User: The target is thioredoxin from Fusobacterium: MSSLINLNEITFKEEVINNKGIVIVDFWAEWCGPCKVLAPILEEISEEGKVKIYKVNVDENPSLAGQFGIKSIPTMVVFENGIRVDQVVGLRPKEEIKEKLAAY
The starting nanobody, numbered sequentially along its chain, is: QVQLVESGGGLVQAGGSLRLSCAASGFTSPIAAMHWYRQAPGKEREWVAAIRVADGSTHYADSVKGRFTISRDNAKNTVYLQMNSLKPEDTAVYYCNVGALVSPYGVELYWGQGTQVTVSS

A model of the two together, with the target as the first chain:
Amino acid sequence: MSSLINLNEITFKEEVINNKGIVIVDFWAEWCGPCKVLAPILEEISEEGKVKIYKVNVDENPSLAGQFGIKSIPTMVVFENGIRVDQVVGLRPKEEIKEKLAAY
Amino acid sequence: QVQLVESGGGLVQAGGSLRLSCAASGFTSPIAAMHWYRQAPGKEREWVAAIRVADGSTHYADSVKGRFTISRDNAKNTVYLQMNSLKPEDTAVYYCNVGALVSPYGVELYWGQGTQVTVSS
């Protein structure tokens, strides 16, 4: 069970596009085993308070997934000032994700 | 090599029925889920239905619940969409989508080419 907020197209605009900081969006699906393993890892990272992390369910939001060219899941897309600046594809260990995010 | 081939689309009167098929071949990794999506002219692609391979559970978009049924033939790696009580707003290109577990770290998404469904009033 994830405490991270799932976005739709409207809340994506508000929380990601209009955000002036660093935001991570995890693209996932209920049927995706590696996605479910990643979720608690992202919850731990989010609780450390340095980055905002949201989720987008690709079944519920195929247009958003298509807009960002999501070809595999999980995929974490990094946004800075509403602009995609990086991505991490696939399940990764917590420390690898944190090292990637430390650059922002 | 991976192929997804949709068939069964066509022209049908409102209130009618169609059965779509998507034959999946060439997968060397386990298929985790199979889906149907659709895209009407001038609109964004939308999800329609899903079936999970592991337990056979099904999910549907609200707009098609009670009218559409997704099913799968395990022996043939084929997913079907039975569409009943069709309405003009169901007119769209219907796409098959398959998620395959290509590693313990990720699922790859594969798309078919689509099949046209046109519902006349």

Model: All structures and binding effects here are computed predictions that experiments would have to confirm.

User: What does the mutation H35F do in the binder's CDR1?

Model: The predicted effect is negative, so the starting design remains the running best. Neither version docks reliably, which leaves no contacts to explain why phenylalanine fares worse than histidine.

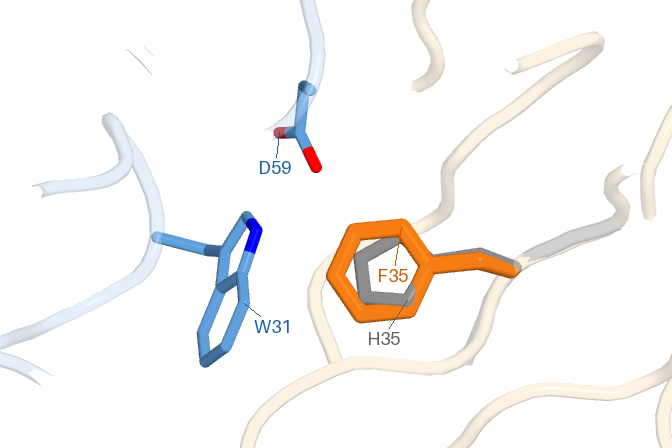
H35F near target W31 and D59, with the old side chain gray, the new one orange and target residues blue. Dashes in these pictures mark polar contacts in a single prediction; the text goes by what most predictions agree on, which may be fewer bonds.

User: What if H35F is paired with Y105H in CDR3?

Model: Predicted affinity decreases relative to the start. The placement is still uncertain, and the effect of Y105H cannot be separated from that of H35F.

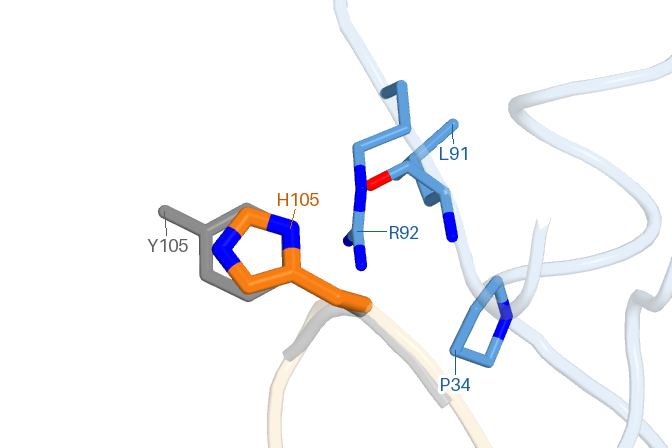
Y105H with target P34, L91 and R92.

User: How about G106S in CDR3?

Model: The predicted effect is positive, and this variant becomes the running best. The binder now adopts a credible pose, with S106 grazing target P34, I73, P74 and G90. Such light contact suggests that serine may help mainly by restraining a loop that glycine leaves flexible.

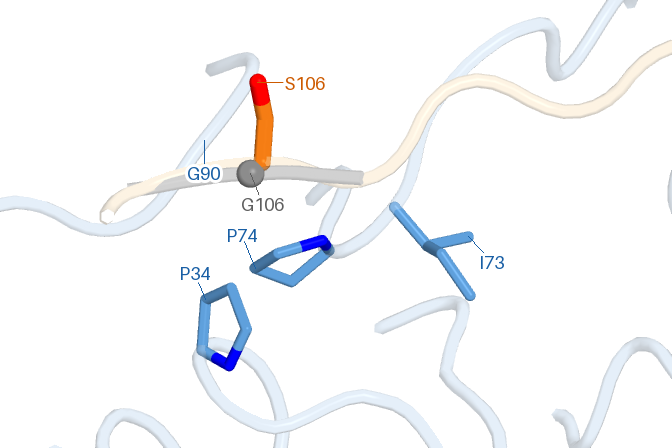
G106S with target P34, I73, P74 and G90.

User: What happens with A33H in CDR1?

Model: Predicted affinity decreases sharply. Binder A33 rests against target W31, the tryptophan beside thioredoxin's active-site cysteines. With histidine there, the pose becomes unreliable, probably because a ring cannot fit where a methyl group does.

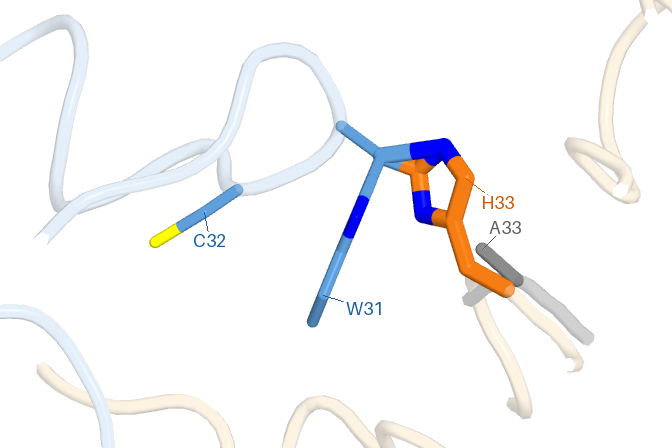
A33H with target W31 and C32.

User: And R52Y in CDR2?

Model: The predicted effect is strongly positive, so R52Y joins G106S in the running best. Arginine lies against target E30 and W31, whereas tyrosine contacts only W31. A broad, neutral ring may suit the tryptophan better than a flexible, charged chain does, even with acidic E30 nearby.

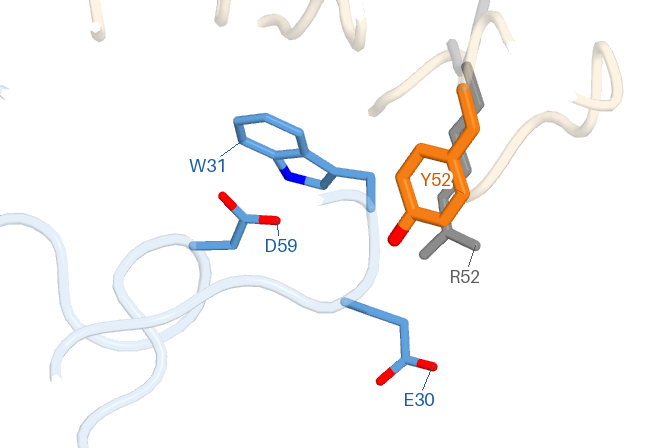
R52Y with target E30, W31 and D59.

User: What does Y52H do at that same position?

Model: Predicted affinity decreases, and tyrosine stays. Histidine still meets target W31, but its smaller, more polar ring may cover it less well. Elsewhere, binder H35 loses its hydrogen bond to W31, though that need not be the cause.

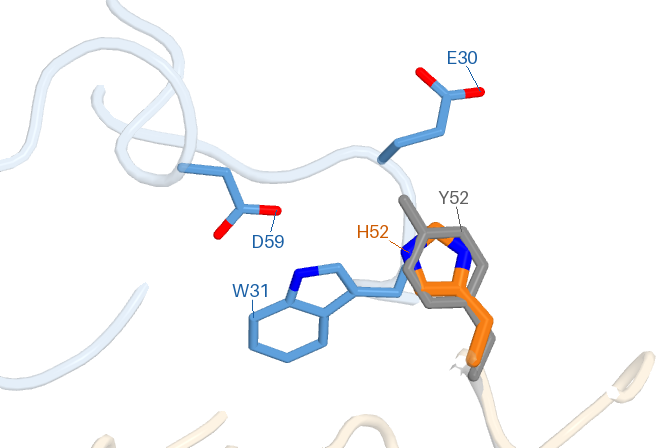
Y52H with target E30, W31 and D59.

User: How does the charge reversal E108R in CDR3 fare?

Model: The predicted effect is neutral, and the binder keeps E108. Both side chains only skim target K71 and S72. Despite the nearby lysine, charge seems to matter little at such a loosely engaged position.

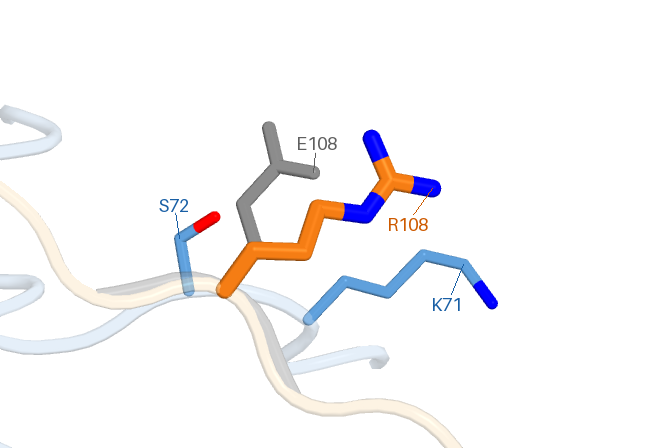
E108R with target K71 and S72.

User: What about S106T?

Model: Predicted affinity is essentially unchanged, so serine stays. Threonine brushes target P34, I73 and G90 as serine does, and trades P74 for S72. Its extra methyl group appears to be tolerated without adding useful packing.

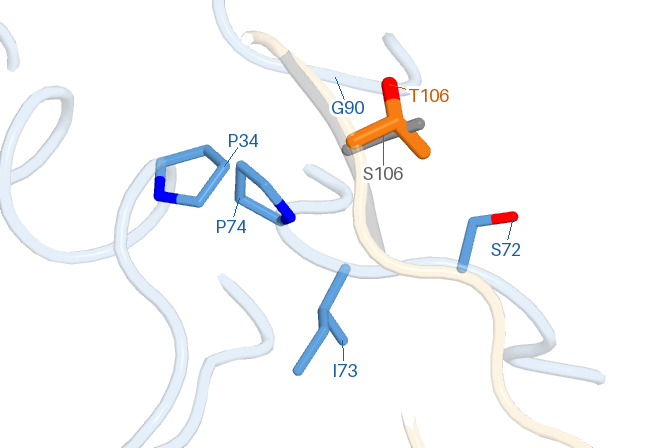
S106T with target P34, S72, I73, P74 and G90.

User: What comes of trimming a CDR3 side chain with Y105A?

Model: Predicted affinity holds steady, and the running best retains Y105. Alanine preserves both the packing against target L91 and the hydrogen bond between their backbones, so the ring seems dispensable. The bond from binder H35 to target W31 disappears here too, suggesting that it contributes little.

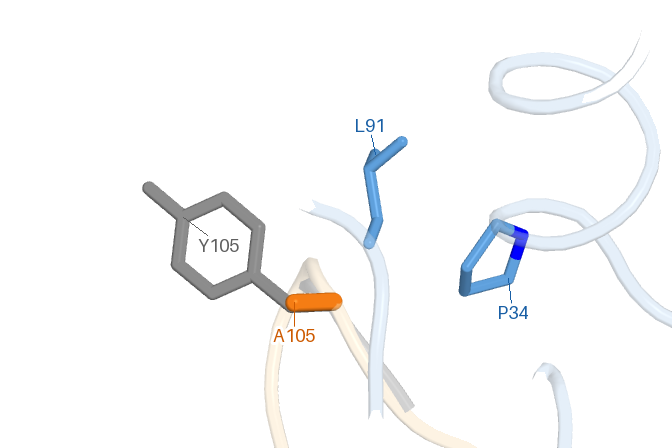
Y105A with target P34 and L91.

User: What do A32M and H35L do together in CDR1?

Model: Predicted affinity increases, and both mutations enter the running best. Each position touches target W31 before and after, although leucine cannot make histidine's hydrogen bond. Binder Y52 also gains contact with target E30, and binder V107 with target P34. A snugger hydrophobic fit around the tryptophan is plausible, but neither mutation can be credited alone.

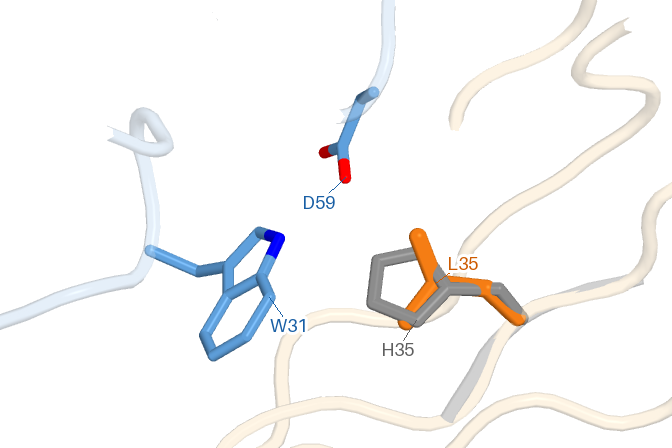
H35L with target W31 and D59.

User: What does an acidic side chain do in S106E?

Model: The predicted effect is neutral, so S106 remains. Where serine makes only glancing contacts, glutamate hydrogen-bonds to target S72 and lies against S72 and V89. The cost of pulling a charged group away from water may cancel those gains.

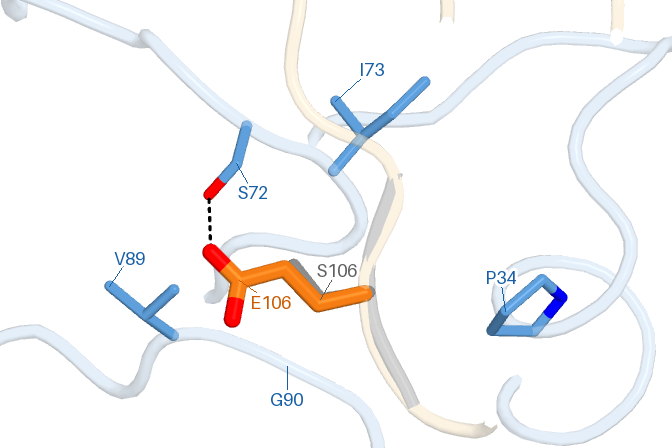
S106E with target P34, S72, I73, V89 and G90.

User: How about L35M in CDR1 with G99T in CDR3?

Model: The predicted effect is strongly negative. In the running best, binder L35 sits against target W31 and binder G99 just reaches it, but this variant has no dependable pose. Threonine may crowd the tryptophan, though methionine could also be responsible.

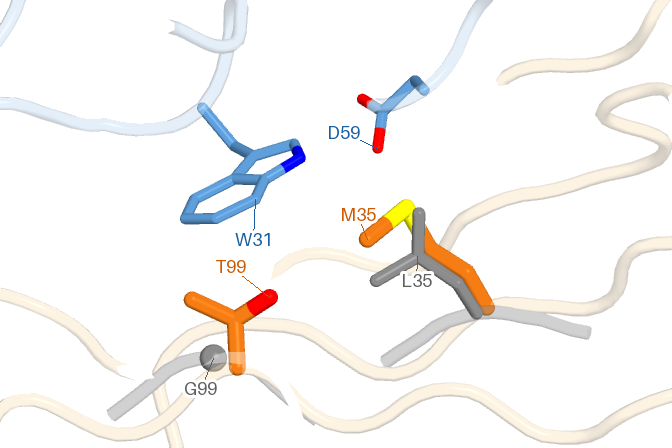
L35M and G99T with target W31 and D59.

User: And G99F by itself?

Model: Predicted affinity decreases steeply. Phenylalanine makes more contact than glycine, reaching target W31, V58 and I73. However, binder M32 and L35 lose W31, and binder Y52 loses target E30. The ring seems to wedge the partners apart, implying that glycine's value is the room it leaves.

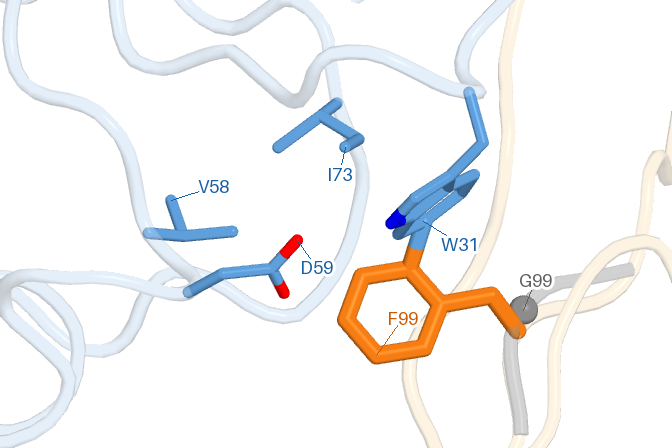
G99F with target W31, V58, D59 and I73.

User: What happens with V107A and L109P in CDR3?

Model: The predicted effect is strongly negative. Binder V107 nestles against target W31, C32, P34 and I73, and binder L109 against W31, K71 and I73. Their backbones also hydrogen-bond to those of I73 and K71, respectively. The variant cannot be placed with confidence. Alanine removes hydrophobic bulk, while proline lacks a backbone NH and restricts the chain's shape, so either could be to blame.

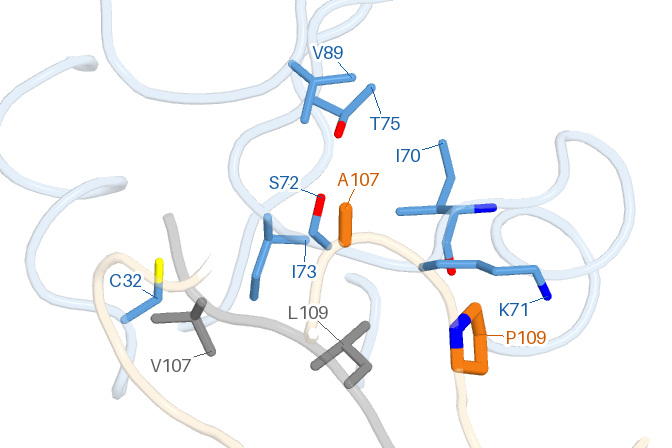
V107A and L109P, laid onto the earlier design's pose, with target C32, I70, K71, S72, I73, T75 and V89.

User: What does M32F do in CDR1?

Model: Predicted affinity decreases markedly. Methionine's contact with target W31 gives way to an uncertain pose. Since alanine and methionine both fit here, the rigid, wide ring is the likely problem.

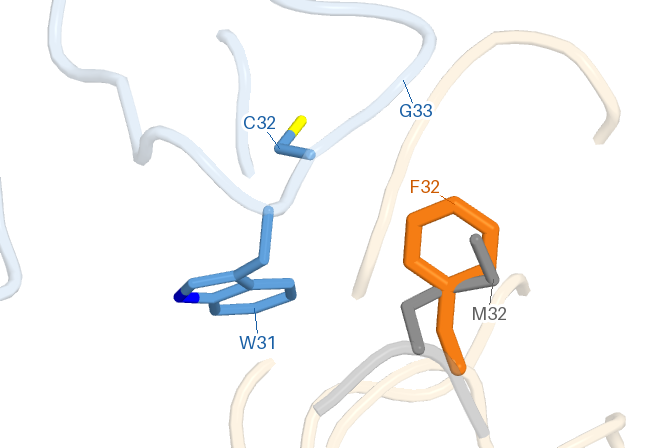
M32F with target W31, C32 and G33.

User: How does G99Y fare alongside L109H?

Model: The predicted effect is strongly negative, and the binder shifts to a different pose. Instead of glycine's light touch on target W31, tyrosine meets target P34 and L91 and hydrogen-bonds to the L91 backbone. Histidine contacts P34, giving up leucine's packing on target W31, K71 and I73 and its backbone bond to K71. The new contacts apparently cannot replace the old, and each mutation's share is unclear.

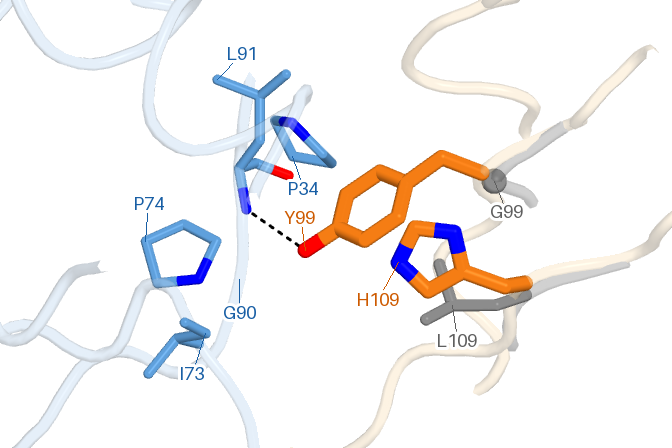
L109H and G99Y, with the old binder laid onto the new pose, beside target P34, I73, P74, G90 and L91.

User: What about L35I?

Model: Predicted affinity stays about level, so leucine is kept. Isoleucine leans on target W31 just as leucine does, suggesting that either branched hydrophobic shape fits.

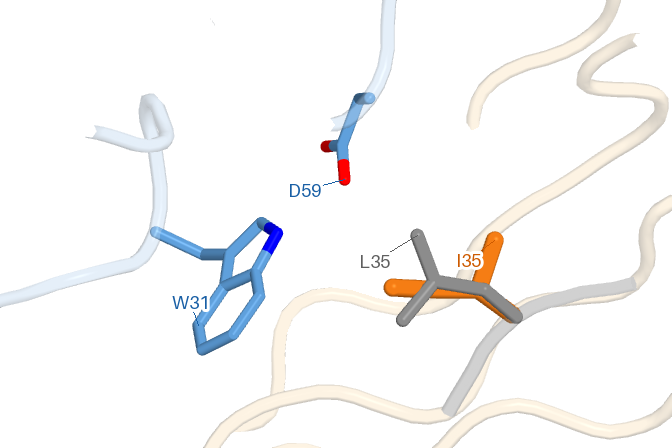
L35I with target W31 and D59.

User: Which design comes out best overall, and what does this target want?

Model: The best design carries A32M, H35L, R52Y and G106S, with a confidently modelled interface and much higher predicted affinity than the start.

Its sequence is: QVQLVESGGGLVQAGGSLRLSCAASGFTSPIMAMLWYRQAPGKEREWVAAIYVADGSTHYADSVKGRFTISRDNAKNTVYLQMNSLKPEDTAVYYCNVGALVSPYSVELYWGQGTQVTVSS

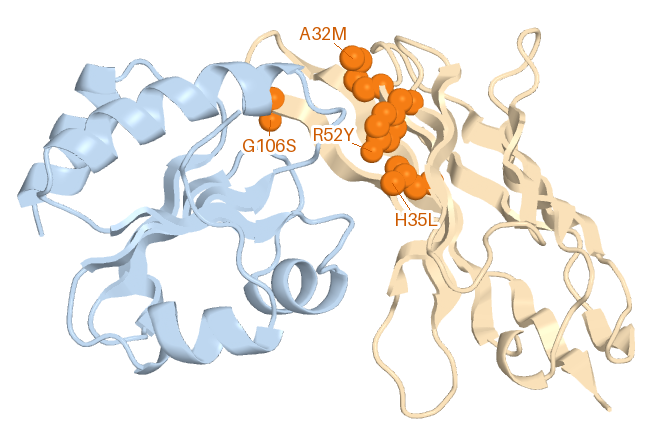
The final complex, with the target pale blue, the binder pale orange and side chains that differ from the start as orange spheres.

Above all, the predictions favor a close, largely hydrophobic pocket around target W31. On the binder, that means flexible methionine at 32, small alanine at 33, leucine or isoleucine at 35, tyrosine at 52 and glycine at 99 to leave room. Binder V107 and L109 complete the pocket and, with Y105, form backbone hydrogen bonds to target I73, K71 and L91. Position 106 does better with serine than glycine and also accepts threonine or glutamate, while 105 tolerates alanine and 108 either charge.

Other modelled contacts go untested. Binder L101 rests on target P34, and framework Y37 and W47 meet target D59, with Y37 hydrogen-bonding to it and touching P62. Framework E44 hydrogen-bonds to target S63 but sits near the like charge of target E9.

The predictions argue against rings at binder positions 32, 33, 35 and 99, against disturbing V107 and L109 together, and against adding contacts at the expense of the fit around target W31.